Interviewer: The target is a DUF2007 domain-containing protein from Caproiciproducens galactitolivorans, possibly just one domain of it, and the binder is an 81-residue minibinder.

The target sequence: MEPWSRSEVYVGYSNSTFQDICSLFEVNKIAYDYHVENQFSGMGRMQDRMAVTRENPDFENLYTIYVAKPDLKQAKRILEQANIQ

The starting design: QSPEDRREVQATRQLVRLARQAYRQSGPSSAEDLAQEFIAQVRREFPEFRRDPRAFVRSREGRRFKALLRDLVEWYERQQQ

Predicted structure:
Amino acid sequence: MEPWSRSEVYVGYSNSTFQDICSLFEVNKIAYDYHVENQFSGMGRMQDRMAVTRENPDFENLYTIYVAKPDLKQAKRILEQANIQ
Amino acid sequence: QSPEDRREVQATRQLVRLARQAYRQSGPSSAEDLAQEFIAQVRREFPEFRRDPRAFVRSREGRRFKALLRDLVEWYERQQQ
């Protein structure tokens, strides 16, 4: 999917929410692309990596989901109906 | 990779650091207190937020900020259950 022909429908930091959205789009036959960016990959700072404990929020990965621009409104409605935001 | 993409990645990494710092340093007693501390830290570190908060919220970086604020609050609430 070409970058200029798509829109970002979701951005977030939860793997479980990311997987739920992908499943919803597959069931509803919405074509989508995604990108996963590790926030700590290639970083030399040990403090950033050591801060990932059960006492700290786990926001290691940024998940972004794209849909074709014509599908954006439908995709947003699906997410709203599933109570995902 | 565009210059806009690089700035967005860098801003997102900084936002995550600030979210974790807000939790660690303030020891919040509620999701609202955590949200307010995170917003205060972002306000201190992002001049574009101080200058024009409404424009910032509409930007790419602002969308990342809103998503992280949402997920931080949800994470905190799950910890309380």

Where do they meet?

Designer: The binder's first and fifth helices lie against target strand residues, including E8, V11, E37 and L62, and loops bearing Y13, Q39, F40, P57 and F59. Every structure and outcome here is a computed prediction, untested by experiment.

Interviewer: Take R64L. In the binder's fifth helix, R64 forms a salt bridge with target E8 and packs against V11 and L62. What happens?

Designer: The modelled interaction gets much weaker, with no reliable placement on the target. Leucine cannot pair with E8, which may matter in this starting context.

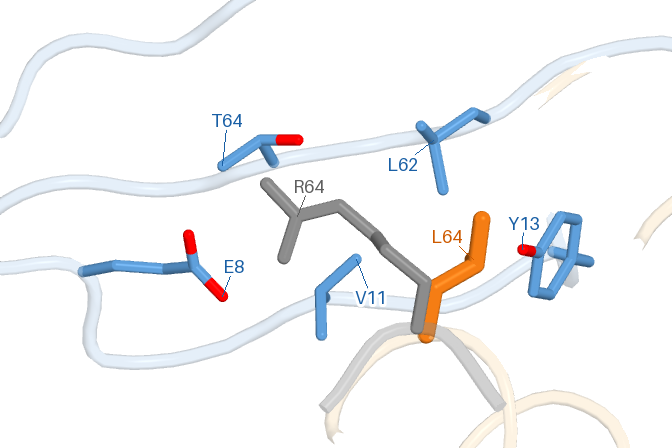
R64L overlaid on the earlier pose near target E8, V11 and L62, with the old side chain gray, the new one orange and target residues blue. Dashes in these pictures mark polar contacts in a single prediction; the text follows the consensus of the predictions, so the two can differ.

Interviewer: What about T12S/W75F? T12, in the first helix, touches target Y13 and L62, while W75, in the fifth, rests on E55, N56 and P57.

Designer: Predicted affinity is far lower, and the pose becomes uncertain. Both side chains shrink, but this variant cannot separate their effects.

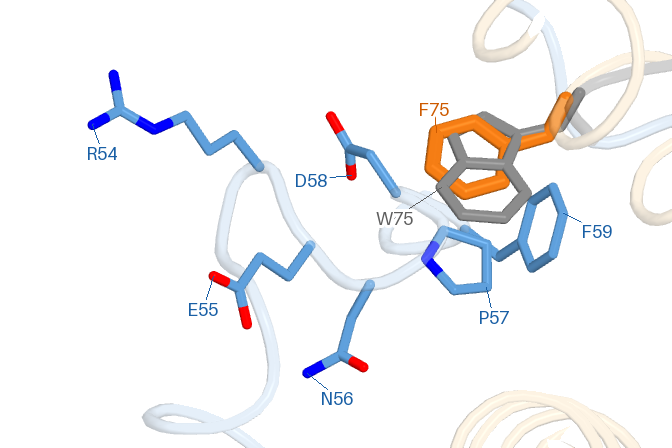
W75F overlaid on the earlier pose, beside target E55, N56 and P57.

Interviewer: L68 in the fifth helix sits against target Y13 and F59. How does L68I fare?

Designer: Predicted binding is sharply reduced, with no dependable pose. Isoleucine is just as hydrophobic but branches nearer the backbone, so it may fit those rings and the helix less well.

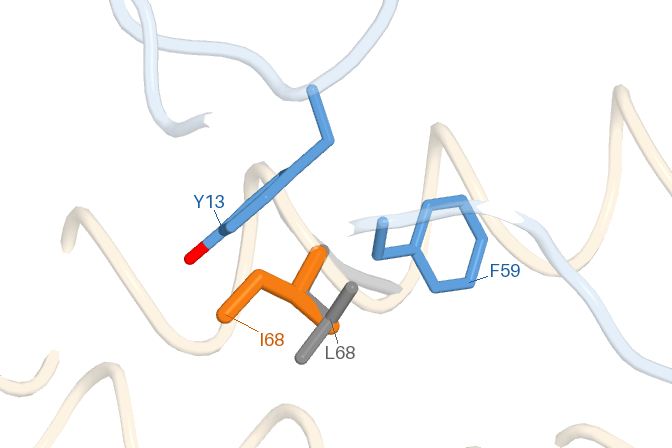
L68I overlaid on the earlier pose, with target Y13 and F59.

Interviewer: And R70W? That fifth-helix arginine hydrogen-bonds to the backbone of target V11.

Designer: The predicted effect is strongly negative, leaving the binder's position unclear. A bulky, rigid ring may be hard to accommodate beside the target strand.

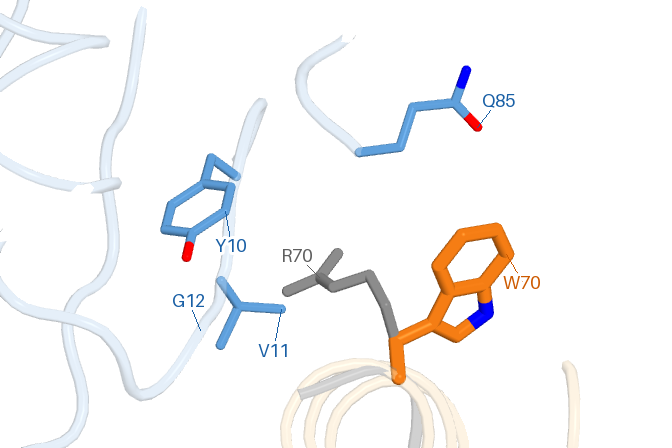
R70W overlaid on the earlier pose, near target Y10, V11 and G12.

Interviewer: A67, a turn away, packs against target V11. What does A67T do?

Designer: It makes the modelled interaction far weaker, and no convincing complex emerges. The helix probably lies too close there for a larger, polar side chain.

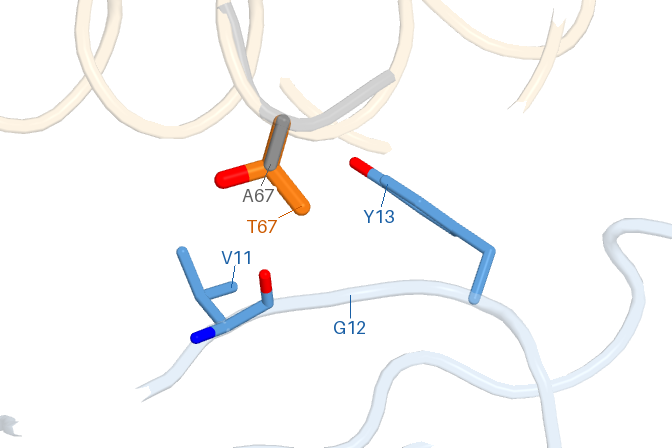
A67T overlaid on the earlier pose, facing target V11, G12 and Y13.

Interviewer: How about L72F, where the fifth-helix leucine contacts target P57 and F59?

Designer: Predicted affinity drops a long way. The pose shifts and the new ring only grazes F59. Binder V16 also loses target Y13 and Q39, and binder R20 loses F40, suggesting that the extra bulk disturbs how both helices sit.

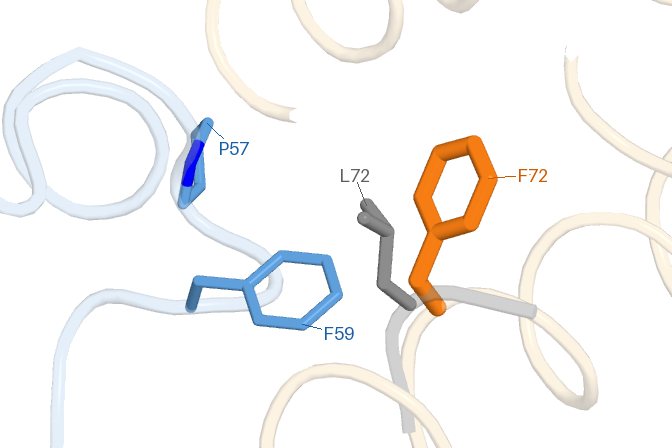
L72F with target P57 and F59.

Interviewer: R20D/L72V changes that leucine along with R20, in the first helix, which touches target F40 and hydrogen-bonds to the backbone of D48 and P57.

Designer: Predicted binding is greatly reduced, without a trustworthy pose. Aspartate may be unwelcome near backbone carbonyls, and valine has less reach than leucine. Either could be responsible.

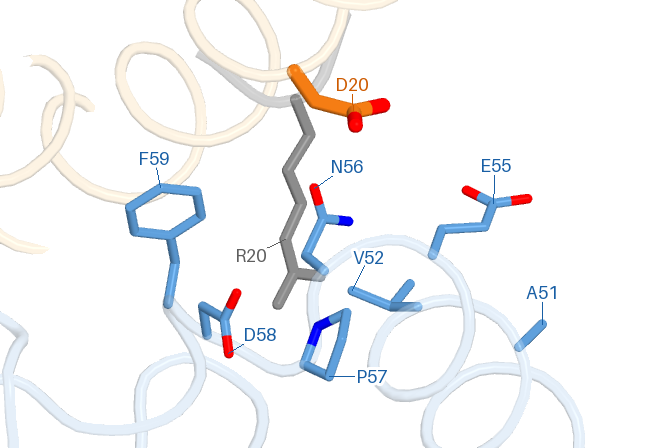
R20D near target A51, P57 and D58.

Interviewer: What of S2D/T12L? S2 is in a binder loop with no lasting target contact, and T12 lies against target Y13 and L62.

Designer: The modelled interaction is much weaker, with no settled arrangement. Crowding by leucine is plausible, though the aspartate's part is unknown.

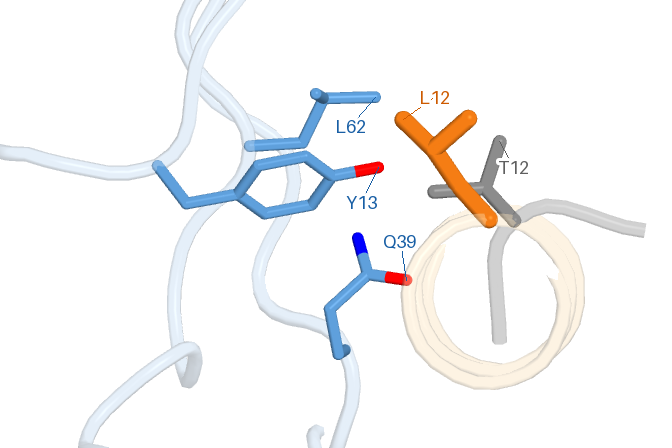
T12L overlaid on the earlier pose, among target Y13, Q39 and L62.

Interviewer: Consider V16P/W75A. The first-helix valine packs against target Y13, Q39 and F59, and the tryptophan covers E55 through P57.

Designer: The predicted effect is heavily negative, and the docking is uncertain. Proline tends to break helices and alanine removes a broad packing surface, so both are suspects.

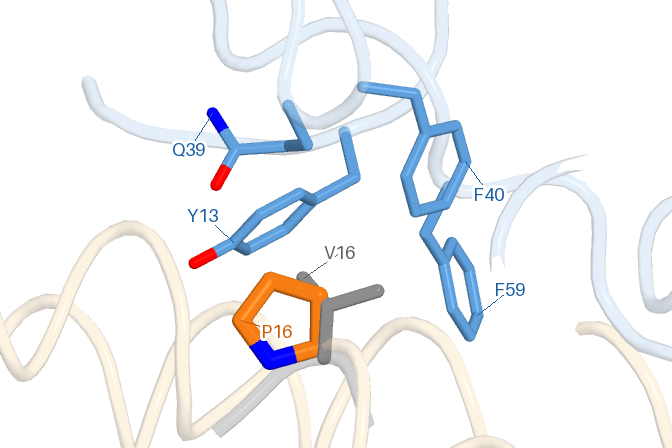
V16P overlaid on the earlier pose, near target Y13, Q39, F40 and F59.

Interviewer: And L68P, at the leucine touching target Y13 and F59?

Designer: Predicted affinity is again far lower, with no reliable pose. Proline probably distorts the helix while giving up leucine's fit against the rings.

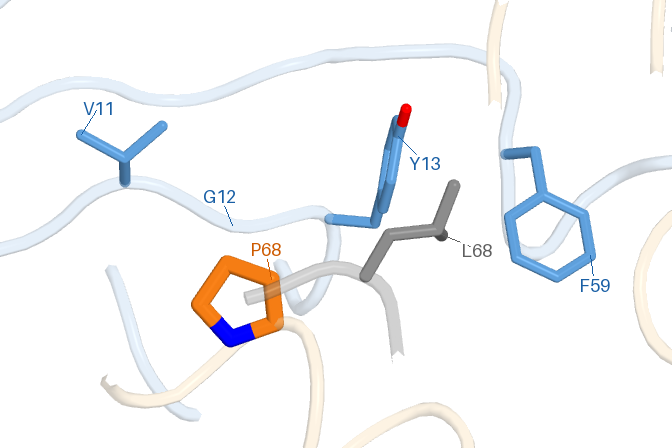
L68P beside target Y13 and F59.

Interviewer: What does R20L do alone? The arginine has its contact with target F40 and its hydrogen bonds to the D48 and P57 backbone.

Designer: Predicted binding falls steeply, and the binder finds no clear position. Leucine cannot make those hydrogen bonds, which the starting design may depend on.

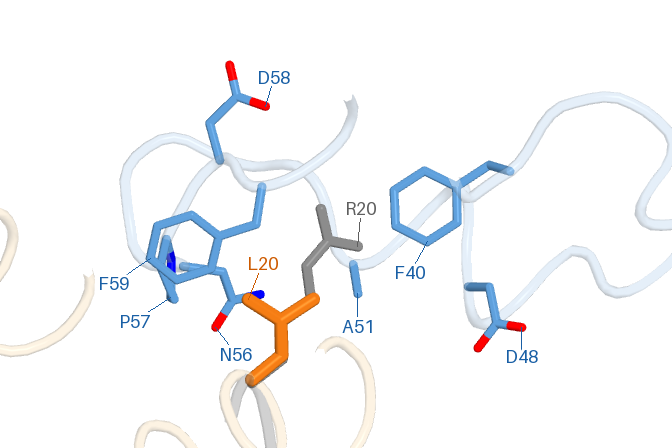
R20L overlaid on the earlier pose, near target F40, D48 and P57.

Interviewer: Take R13K/A67N. Binder R13, in the first helix, forms a salt bridge with target E37, hydrogen-bonds with Q39 and packs against Q39 and M43. A67 touches target V11.

Designer: The modelled interaction gets far weaker, and the pose is doubtful. Lysine keeps the charge but has fewer hydrogen-bond donors, while asparagine may crowd V11. Their shares cannot be separated.

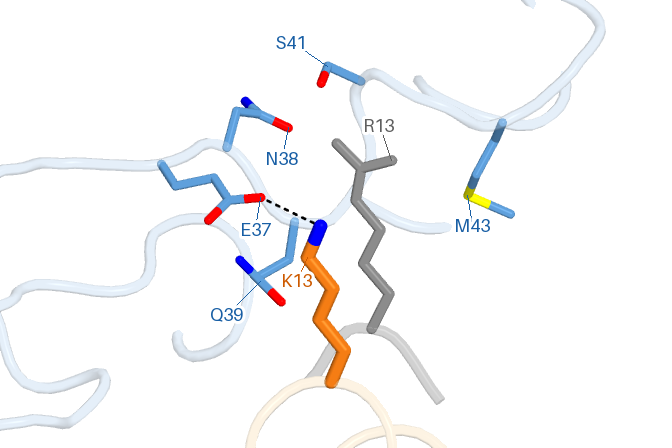
R13K near target E37, Q39 and M43.

Interviewer: V9, in the first helix, only brushes target E37. What about V9K?

Designer: The predicted effect is positive, and this becomes the running best. K9 packs against E37 and Q39 and forms a salt bridge with E37, probably because it brings both reach and opposite charge. Binder R13 gives up its own bridge to E37 but gains target F40, and contact with Q39 passes from binder V16 to T12.

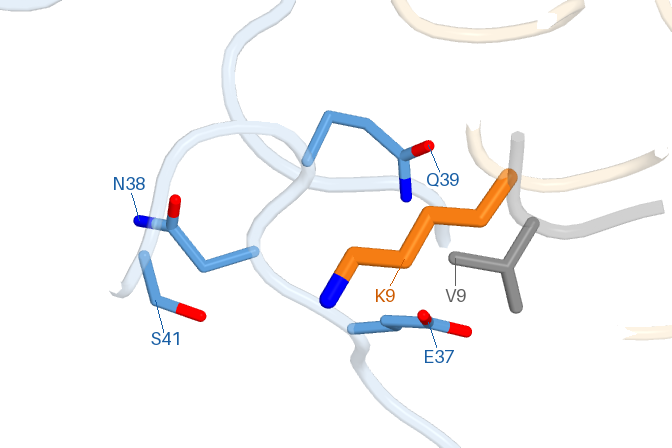
V9K with target E37 and Q39.

Interviewer: With K9 in place, how does R13E/L72P do? Binder R13 now hydrogen-bonds to the target Q39 backbone and touches Q39, F40 and M43. L72 meets target P57 and F59.

Designer: Predicted affinity is much lower, with no credible pose. Glutamate puts negative charge near target E37 and proline may kink the fifth helix, so either could explain it.

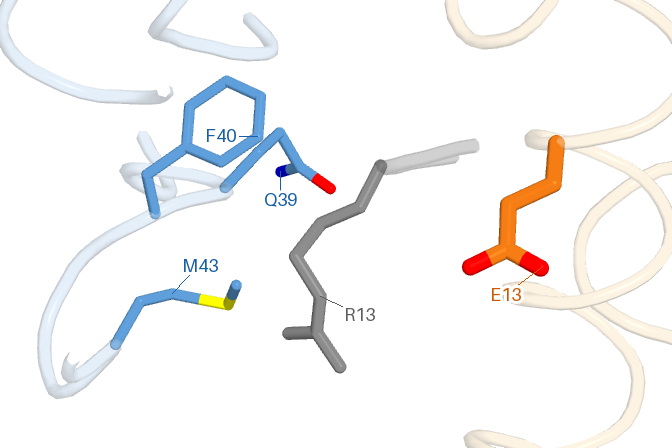
R13E overlaid on the earlier pose, beside target Q39, F40 and M43.

Interviewer: And T12S by itself? In the running best, T12 packs against target Y13 and Q39.

Designer: Predicted binding is improved, so S12 joins K9 in the running best. Serine hydrogen-bonds to both Y13 and Q39, perhaps because losing the methyl group frees the hydroxyl to orient toward them. Binder V16 regains Q39, though binder R13 loses F40 and W75 loses a contact with F59. The earlier T12S/W75F lacked K9 and changed the tryptophan, and either difference could matter.

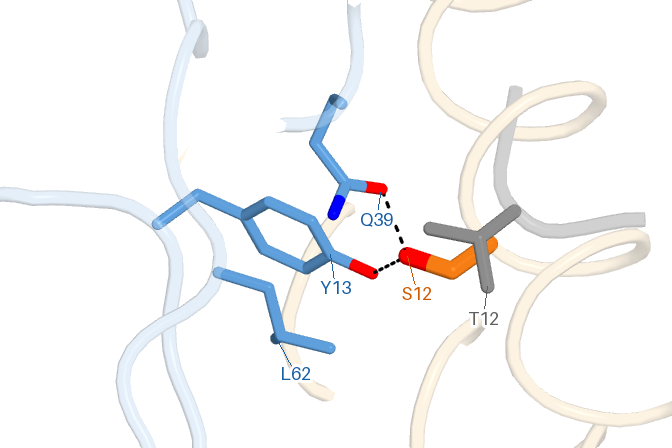
T12S with target Y13, Q39 and L62.

Interviewer: What about R20L/R64L on that design? R20 now hydrogen-bonds to the backbone of target A51, P57 and D58 and packs against A51, V52 and P57. R64 still pairs with target E8 and touches V11 and L62.

Designer: The modelled interaction gets stronger, and both swaps enter the running best. L20 rests on P57, L64 keeps V11 and L62, and binder R63 picks up a salt bridge to E8. Some contacts go, including binder V16 with Q39 and Y23 with P57.

Each swap alone was very damaging to predicted binding in the starting design. Perhaps K9 and S12 anchor the binder enough for hydrophobic packing to replace the arginines' polar bonds, or perhaps the leucines need each other. The contacts don't settle it.

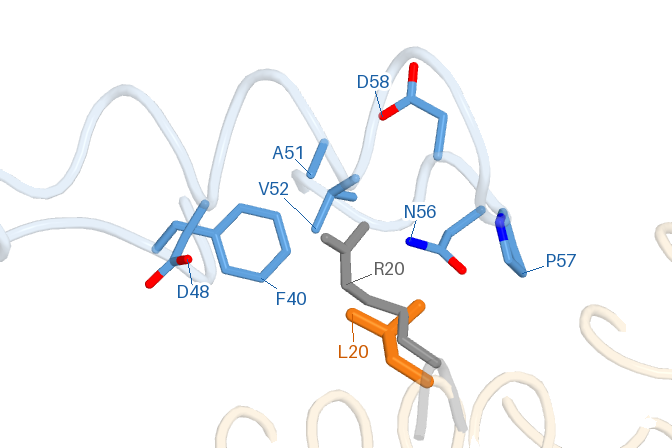
R20L near target F40, V52 and P57.

Interviewer: How does R70T fare, given the arginine's hydrogen bond to the target V11 backbone?

Designer: Predicted binding is essentially unchanged, and the running best stays. T70 makes no persistent contact and binder A67 loses V11, while binder K9 and R13 add contacts with Q39 and R60 pairs with E8. The arginine's bond seems dispensable here, so the trouble with tryptophan may have been bulk, or the different background.

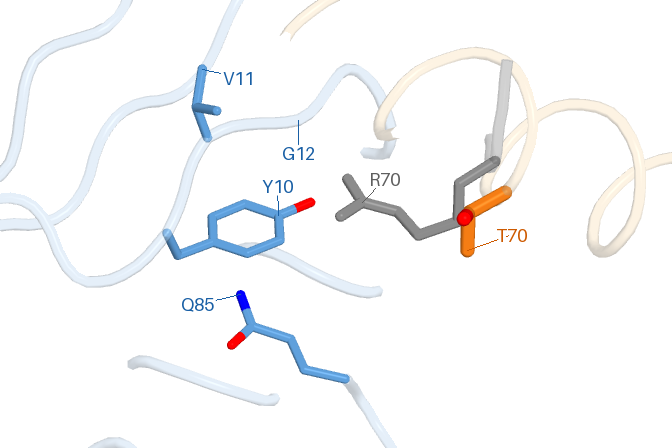
R70T near target Y10, V11 and G12.

Interviewer: And R63N/W75N? R63, in the fifth helix, packs against target E8 and forms a salt bridge with it. W75 lies on target N56 and P57.

Designer: The predicted effect is strongly negative, with no well-defined complex. A charge pair and a large aromatic surface are removed together, so this variant alone cannot assign the loss.

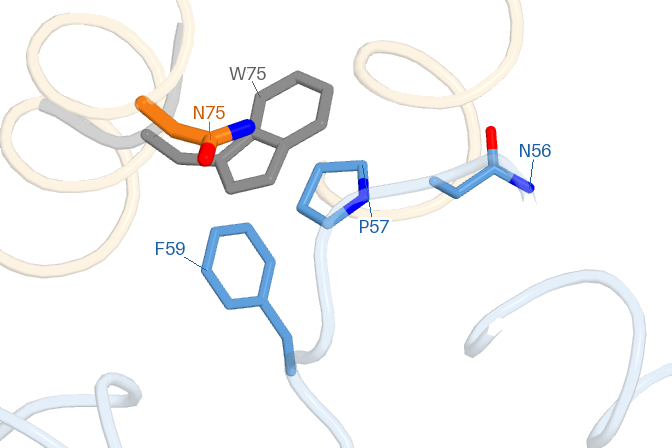
W75N overlaid on the earlier pose, beside target N56, P57 and F59.

Interviewer: What does R63A do, at that same partner of target E8?

Designer: Predicted affinity stays about level, and the swap is not kept. A63 has no steady contact, but binder R60 bridges to E8, apparently standing in, and K9 and R13 add contacts with Q39. That points toward W75N as the costlier half of the previous pair, although asparagine at 63 was not isolated.

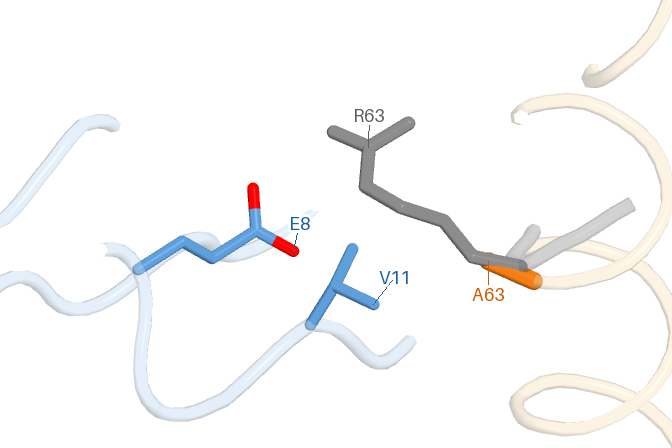
R63A near target E8 and V11.

Interviewer: Which design comes out best overall?

Designer: The one carrying V9K/T12S/R20L/R64L, with a confidently modelled interface and far higher predicted affinity than the start.

Its sequence: QSPEDRREKQASRQLVRLALQAYRQSGPSSAEDLAQEFIAQVRREFPEFRRDPRAFVRSREGRLFKALLRDLVEWYERQQQ

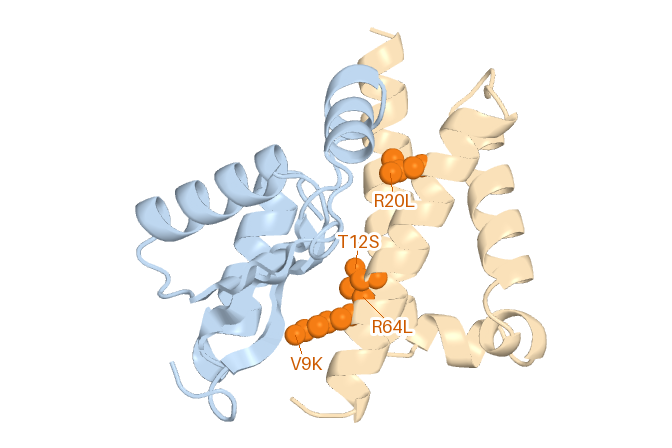
The final complex, with the target pale blue, the binder pale orange and the side chains that differ from the start as orange spheres.

Interviewer: So what does this target want from a binder?

Designer: The predictions favor a closely fitted hydrophobic center: binder V16, L68 and L72 around target F59, with V16 and L68 also meeting Y13. They favor a small A67 against target V11 and the broad W75 over N56 and P57, though that tryptophan was only changed in pairs. Binder D71 hydrogen-bonds to the target Y13 backbone but was never varied.

Around that center, they favor lysine at binder position 9 near target E37, and serine at 12 to bond with Y13 and Q39. Leucines at 20 and 64, facing target P57 and V11 with L62, help as a pair once those are present. R63 and R70 can each give way to a smaller residue, with another arginine reaching target E8.

They argue against prolines in the contacting helices, extra bulk at 67, 70 or 72, and even isoleucine at 68. Swaps also need judging in context, since those that lower predicted affinity in one design can be part of a gain in another.